Scientist: This site mixes exposed hydrophobic side chains, acidic groups and bare backbone, so a binder has to cover greasy surface without stranding polar atoms. The target is PTS sugar transporter subunit IIA from Lactobacillus.

Target sequence: MKILITTHGNMAKGIYSSYQMLAGSNNQIKYLGLSPDDTGQFKKELAHIIDQETNDLLILCDIKGGSPYNECFAKYLQNPQKIRVVAGLNLPMLLEVGLSLTSKPSLDEITDLAEKFGKEGVCVAKETADTNQDIEF

Starting minibinder, 88 residues: MSERDRREIEHLQYLVEVLAEYARKARASGGEEAFIYRTRADVIFGHLARVHKAVRERVLAPGRDDPGLREALRELREAAEAALRLRQ

The two are predicted to dock like this:
């Protein structure tokens, strides 16, 4: 299984750089950012990356309904057994799915992890909530 | 135990090994390199703890308790905590 990060601008490169710092390099993760000055080339390059991928593919997009998301959703519709698309990418989501690749999850399993930990990674700092849960086994 | 639970137990075993390796590298290193390996050890430990909790909640639910599996999860927790301490 492989992960593809695709976003507007430099977010894809930046979030992978943060992943590398926190978890080390992972050759199962690729990224592609949409630049305003290469939109046509972006679509061609994105399609090439997806079409050449022989493994199951989890695609992580920045926002639902943007060009990266819409192009990937079209690819999912053509190959729903091999592709999943998740929008709302954040660093907690990427860390959990990236570190979970060694467990050889199914597409449905890793997609559920992405959604769960992406949502859980968004929280309001609170005095009582922040001191309790993530420290205990 | 489901095939998913077995795969996740094996993943926990692997994560303990990775954690121990990063902890040893942190202890054997200085300066920026030691900081990087300690940070990675802390991240691996956090991920390991989350996976362990998810497995525990599925497999130790009321009416489904398996003493062998409970012991394996306890041993994995203890090994992870011991491995994390090596980073000092």
């Amino acid at each position: 299984m492989k992960i593809l990060i695709t976003t507007h601008g430099n977010m894809a490169k930046g979030i992978y750089s943060s992943y590398q710092m926190l978890a080390g390099s992972n050759n199962q993760i690729k990224y592609l950012g949409l630049s305003p000055d290469d939109t046509g080339q972006f679509k061609k390059e994105l399609a090439h990356i997806i079409d050449q991928e022989t493994n199951d593919l989890l695609i992580l997009c920045d926002i639902k309904g943007g060009s990266p998301y819409n192009e990937c959703f079209a690819k999912y519709l053509q190959n729903p057994q091999k592709i999943r698309v998740v929008a709302g990418l954040n660093l907690p989501m990427l860390l959990e799915v990236g570190l979970s690749l060694t467990s050889k999850p199914s597409l449905d399993e890793i997609t559920d992890l992405a959604e769960k930990f992406g949502k859980e990674g968004v929280c309001v700092a609170k005095e009582t909530a922040d001191t309790n849960q993530d420290i205990e086994f | 135990m489901s095939e998913r639970d077995r795969r996740e137990i094996e993943h926990l075993q692997y994560l303990v090994e990775v954690l121990a390796e990063y902890a040893r590298k942190a202890r054997a290193s200085g300066g920026e390199e030691a900081f990087i390996y300690r940070t990675r050890a802390d991240v691996i430990f956090g991920h390991l703890a989350r996976v362990h909790k998810a497995v525990r909640e599925r497999v130790l639910a009321p009416g489904r308790d398996d003493p062998g599996l409970r012991e394996a999860l306890r041993e994995l927790r203890e090994a992870a905590e011991a491995a994390l301490r090596l980073r000092q």

Colleague: All structures and binding effects here are computed rather than measured, and may be mistaken. Each design is compared with the baseline, the best design so far.

Scientist: Does I44Y, in helix 2, raise, lower or preserve binding?

Colleague: It raises predicted binding. The binder's Ile44 only grazes target Leu99, whereas tyrosine rests against Ala23 and Leu99 and hydrogen-bonds to the Ala23 backbone. A ring with a polar tip probably suits this mixed surface. I44Y enters the baseline.

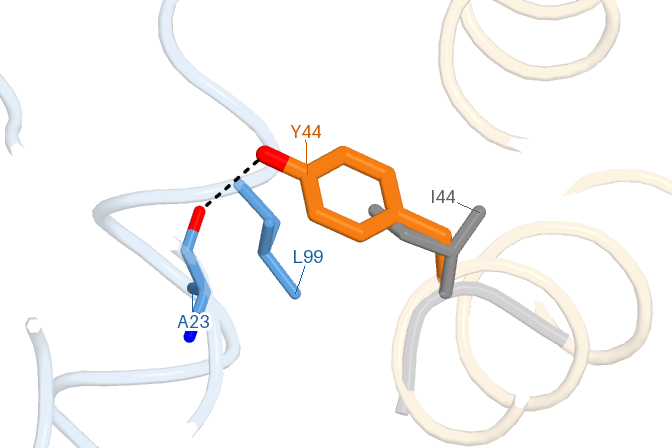
I44Y beside target Ala23 and Leu99, with the old side chain gray, the new one orange and target residues blue. These views use one predicted model apiece and draw its polar contacts as dashes; the text goes by what most predictions agree on, which may be fewer bonds.

Scientist: Do V43I, H47V and R56I, all in helix 2, push affinity up or down?

Colleague: Far down, in the prediction, with no reliable binding arrangement. In the baseline, Val43 meets target Leu22, Arg56 brushes target Phe137, and His47 hydrogen-bonds to target Glu96 while lying against Leu99 and Ser100. Valine cannot make that bond, a plausible cause, though the mutations are not separated.

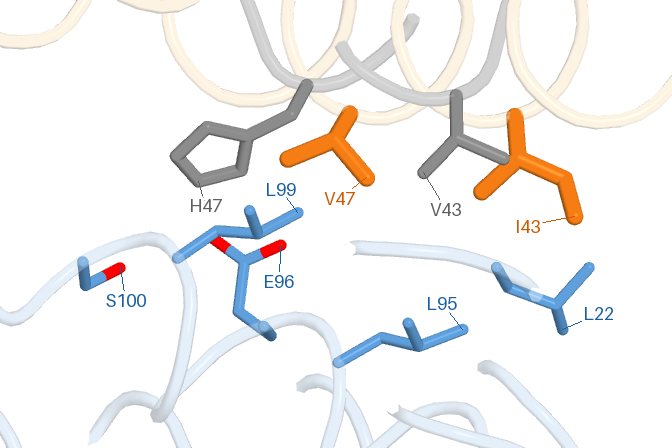
H47V and V43I with target Leu22, Glu96, Leu99 and Ser100.

Scientist: Is binding diminished by R40H, in helix 2?

Colleague: Yes, predicted binding is diminished. Arg40 hydrogen-bonds to the target backbone at Gln20 and Met21 and lies along Leu22, Ala23 and Gly24. Histidine bonds to the Leu22 backbone instead and touches Ala23, perhaps lacking the reach for the original grip.

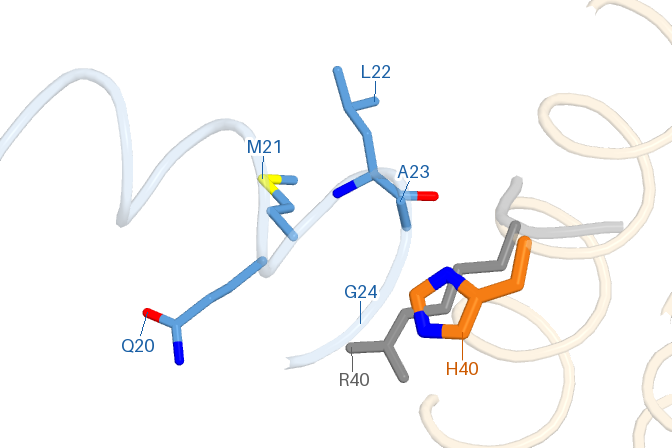
R40H beside target Gln20 through Gly24.

Scientist: Is R7T, in helix 1, expected to keep, gain or lose binding?

Colleague: Likely to lose a great deal, and no dependable complex emerges. Arg7 forms a salt bridge with target Glu109 and hydrogen bonds to the backbone of Ser103 and Lys104. Short, uncharged threonine presumably does neither job.

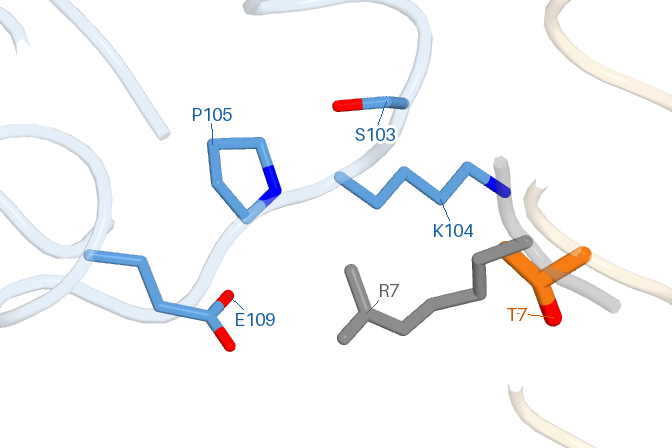
R7T with target Ser103, Lys104, Pro105 and Glu109.

Scientist: Does E57R, in helix 2, bind less or more avidly than the baseline?

Colleague: About equally, as modelled. Neither side chain holds a contact with the target, which may be why reversing the charge matters little. Glu57 stays.

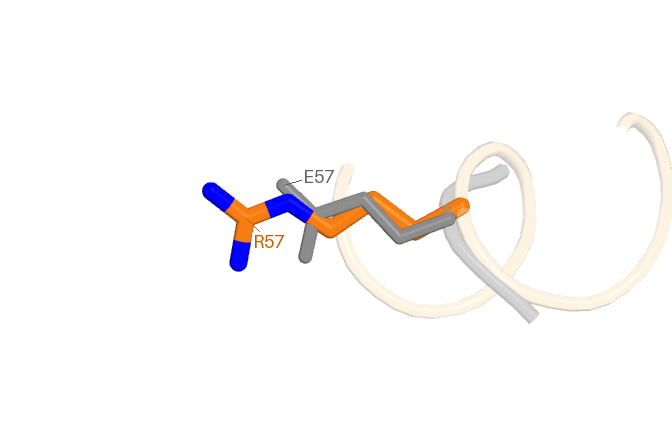
E57R, with no target residue close enough to draw.

Scientist: Verdict on A41F, in helix 2?

Colleague: Predicted to be beneficial, and it joins the baseline. Neither alanine nor phenylalanine steadily touches the target here. Binder Arg4 gains contact with target Glu109, while binder His11 and Arg40 give up some contacts, so the gain has no clear explanation.

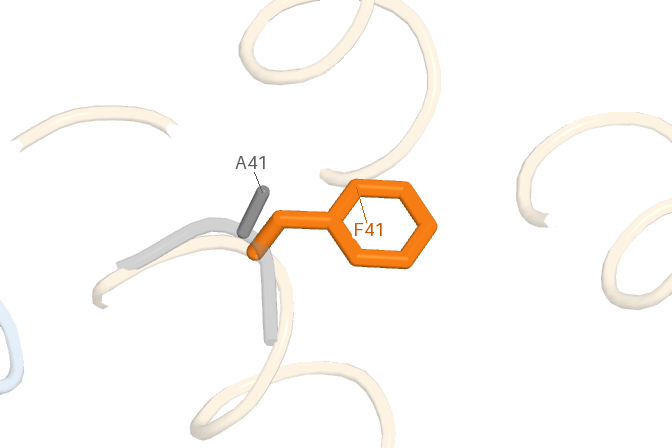
A41F, with no target residue near enough to show.

Scientist: Does K25R, in helix 1, raise, lower or preserve binding?

Colleague: It roughly preserves computed binding. Both residues are positive and neither engages the target. The baseline keeps Lys25.

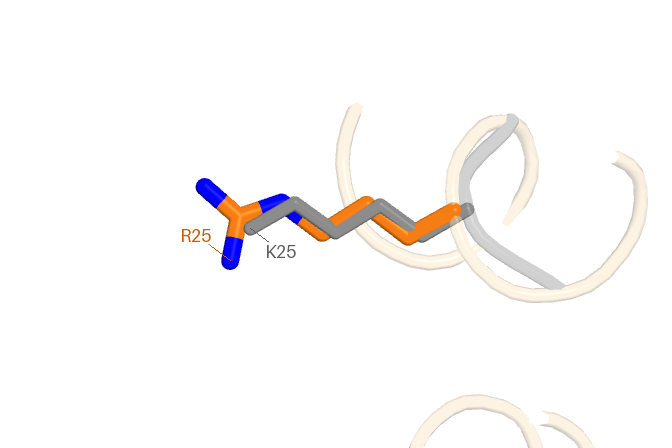
K25R, with no target residue within drawing range.

Scientist: Which way does affinity move when K25R is combined with Y44I and R56L in helix 2?

Colleague: Down, by prediction. Returning to Ile44 keeps contact with target Leu99 but sacrifices both the packing and the hydrogen bond at Ala23. Binder positions 25 and 56 have no lasting contacts before or after. Given the earlier gain from I44Y alone, the reversal is the likeliest cause.

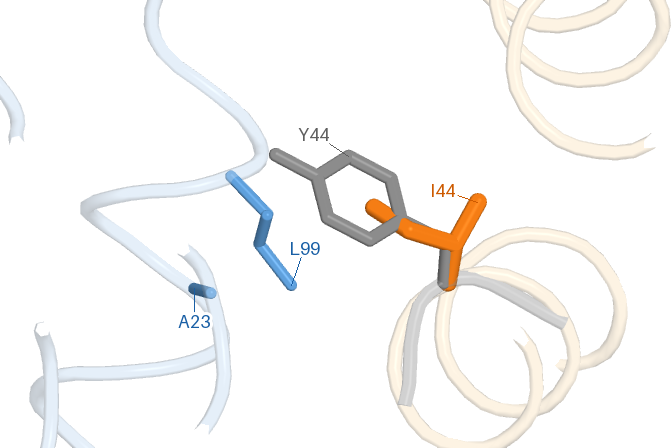
Y44I beside target Ala23 and Leu99.

Scientist: Is binding diminished by the loop mutation R64K?

Colleague: No, it is predicted to be essentially undiminished. The charge is conserved, and neither residue settles against the target. The baseline is unchanged.

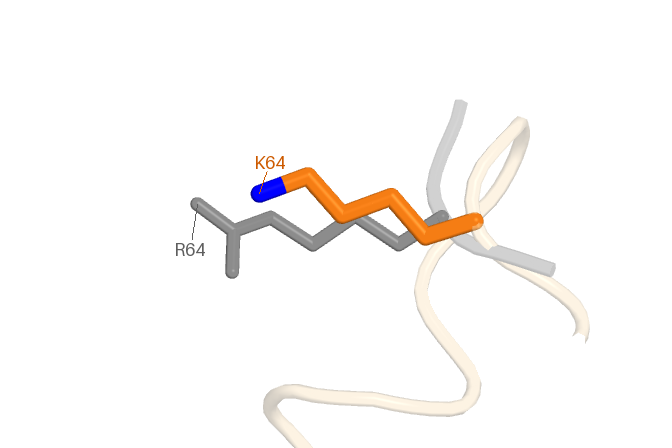
R64K, with no target residue close enough to appear.

Scientist: Should R40K keep, gain or lose binding?

Colleague: It is expected to lose heavily. In this baseline Arg40 only skims target Gln20 through Gly24, and lysine skims the same stretch apart from Ala23. That hardly explains so large a drop. Possibly arginine's flat guanidinium group offers backbone oxygens a bonding geometry that lysine's amine cannot match.

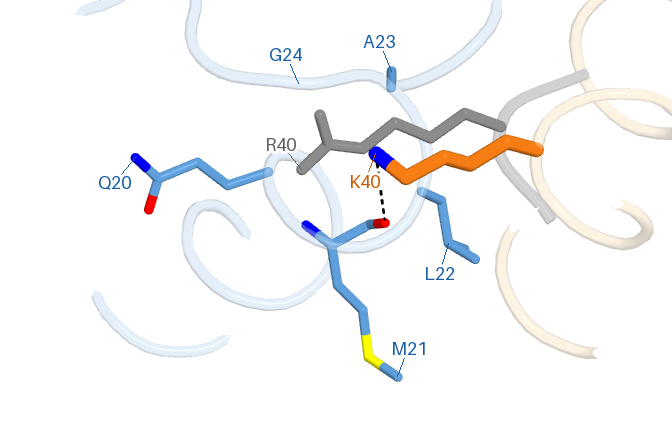
R40K alongside target Gln20 through Gly24.

Scientist: Does F45Y, in helix 2, bind less or more avidly?

Colleague: Less avidly, in the model. Both rings lie against target Phe137, so the contacts leave this unexplained. The added hydroxyl might be costly to shield from water.

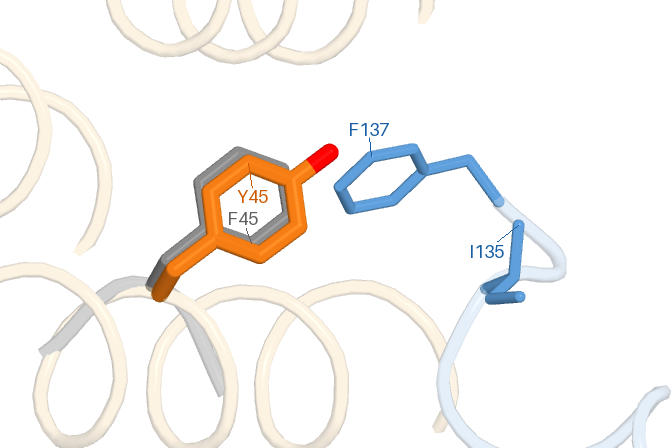
F45Y with target Ile135 and Phe137.

Scientist: Verdict on R40Y, D42V and H47N together, in helix 2?

Colleague: Predicted to be severely detrimental, with no trustworthy placement on the target. Binder Asp42 has no stable contact to lose, but the design replaces both Arg40, beside target Gln20 through Gly24, and His47, the partner of target Glu96. Either could matter, and the blame cannot be divided.

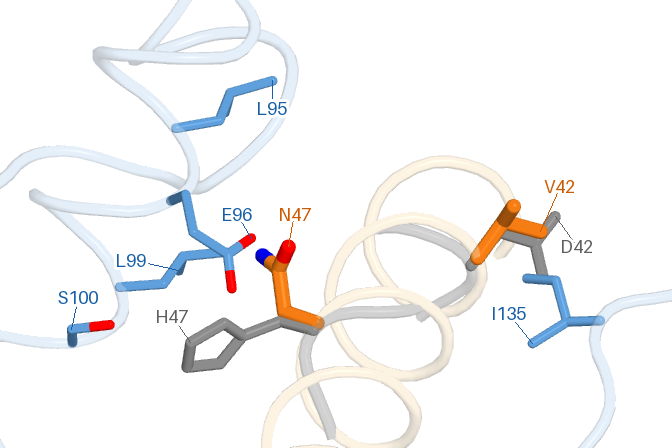
H47N and D42V, overlaid on the earlier pose, with target Glu96, Leu99, Ser100 and Ile135.

Scientist: Does R40L raise, lower or preserve binding?

Colleague: It sharply lowers predicted binding, and the bound arrangement becomes uncertain. Leucine's side chain cannot hydrogen-bond to the target backbone that Arg40 approaches. Since histidine and lysine also fall short, the position seems to need arginine's particular reach and shape.

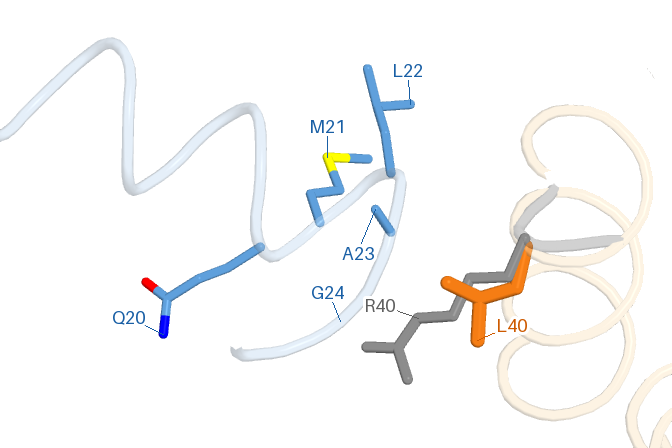
R40L, overlaid on the earlier pose, beside target Gln20 through Gly24.

Scientist: Does Y44R push affinity up or down?

Colleague: Down, as computed. Arginine retains tyrosine's hydrogen bond to the target Ala23 backbone and its contacts with Ala23 and Leu99, so no missing partner explains it. A rigid aromatic ring may cover this patch better than a flexible, charged chain.

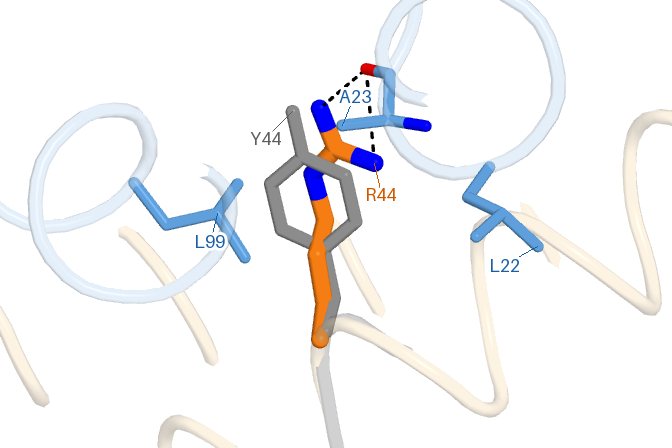
Y44R with target Leu22, Ala23 and Leu99.

Scientist: Is binding diminished when Y44R comes with Y14R in helix 1 and A80G in helix 3?

Colleague: Yes, diminished in the prediction. Binder position 14 trades packing against target Thr102 for a bond to its backbone. Arg44 keeps the bond to target Ala23 and contact with Leu99 but loses the Ala23 packing, and Gly80 only brushes target Phe137, where alanine sits snugly. Y44R is unfavorable alone, so the others' effects are unclear.

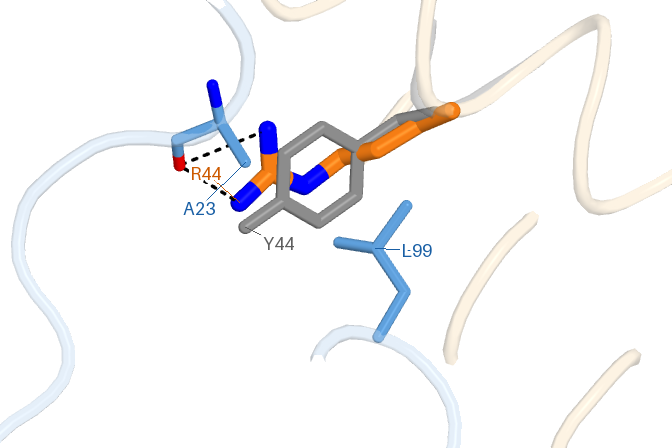
Y44R beside target Ala23 and Leu99.

Scientist: Is H47M expected to keep, gain or lose binding?

Colleague: Likely to lose substantially, leaving no convincing complex. Methionine could in principle cover target Leu99, but it cannot replace histidine's hydrogen bond to target Glu96. That bond, delivered from a compact ring, appears important.

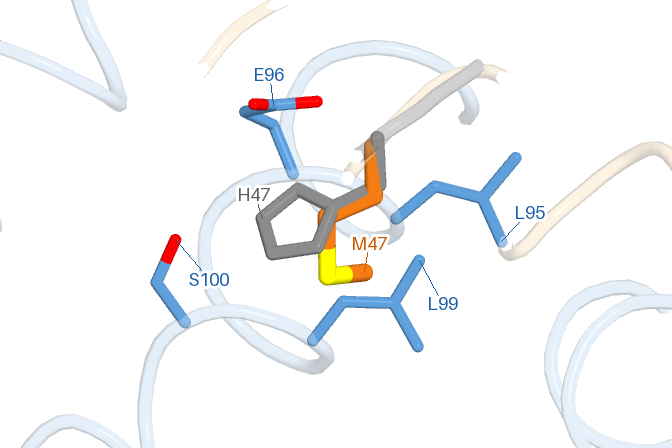
H47M, overlaid on the earlier pose, with target Leu95, Glu96, Leu99 and Ser100.

Scientist: Does Y14A bind less or more avidly than the baseline?

Colleague: Less avidly, by prediction. Tyr14 leans on target Thr102, and alanine loses that contact, presumably because a methyl group cannot span the gap.

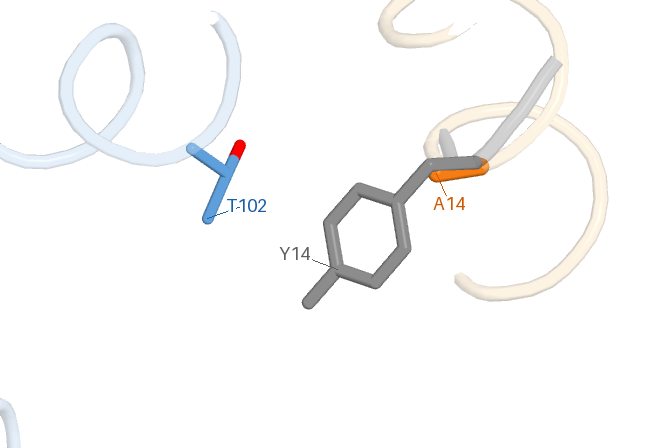
Y14A beside target Thr102.

Scientist: Verdict on D5N in helix 1, with E75L and A80G in helix 3?

Colleague: Predicted to be beneficial, and all are carried forward. Binder positions 5 and 75 have no persistent target contact before or after. Ala80 rests on target Phe137, whereas glycine only grazes Ile135 and Phe137. The target's tail appears to shift: binder Phe45, Leu48 and Ala49 release Phe137, while binder His52 meets Ile135 and binder Arg56 forms a salt bridge with Glu136. Glycine may make room for this, but no single mutation can be credited.

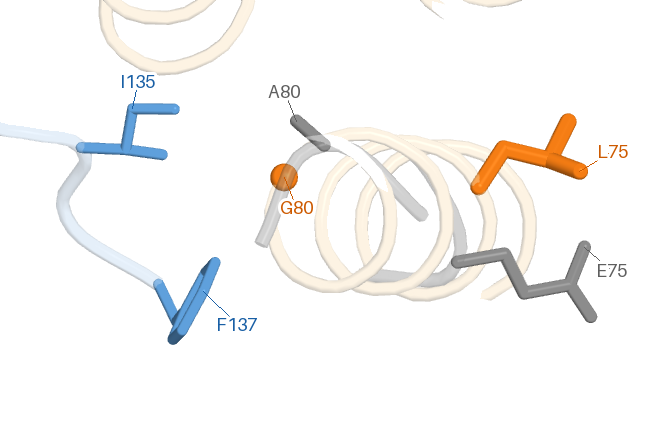
A80G and E75L with target Ile135 and Phe137, the old binder overlaid on the new pose.

Scientist: Which design is best overall?

Colleague: The one carrying D5N, A41F, I44Y, E75L and A80G. It is predicted to bind far better than the starting design, with a confidently modelled interface.

Its sequence: MSERNRREIEHLQYLVEVLAEYARKARASGGEEAFIYRTRFDVYFGHLARVHKAVRERVLAPGRDDPGLREALRLLREAGEAALRLRQ

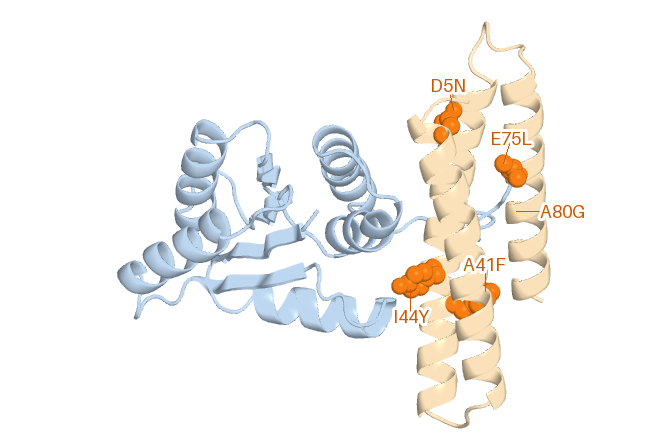
The whole final complex, with the target pale blue, the binder pale orange and side chains that differ from the start as orange spheres.

Scientist: What does this target want from a binder?

Colleague: On helix 2, the predictions favor arginine at 40 for the target backbone at Gln20 and Met21, tyrosine at 44 to bridge target Ala23 and Leu99, and histidine at 47 to bond with target Glu96. On helix 1, they favor arginine at 7 for target Glu109 and the nearby backbone, and a large side chain such as tyrosine at 14 against target Thr102.

Near the target's tail, phenylalanine is preferred to tyrosine at binder position 45, although that comparison precedes the tail's shift. Binder Arg50 and Arg56 form modelled salt bridges with target Glu96 and Glu136, but neither is tested alone.

The predictions argue against shortening binder positions 7 and 14, putting a hydrophobic chain at 47, or swapping the ring at 44 for isoleucine or arginine. They also warn against trusting conservative mutations at the interface: lysine and arginine are about interchangeable at 25 and 64, which make no steady contact, yet lysine at 40 carries a large predicted cost.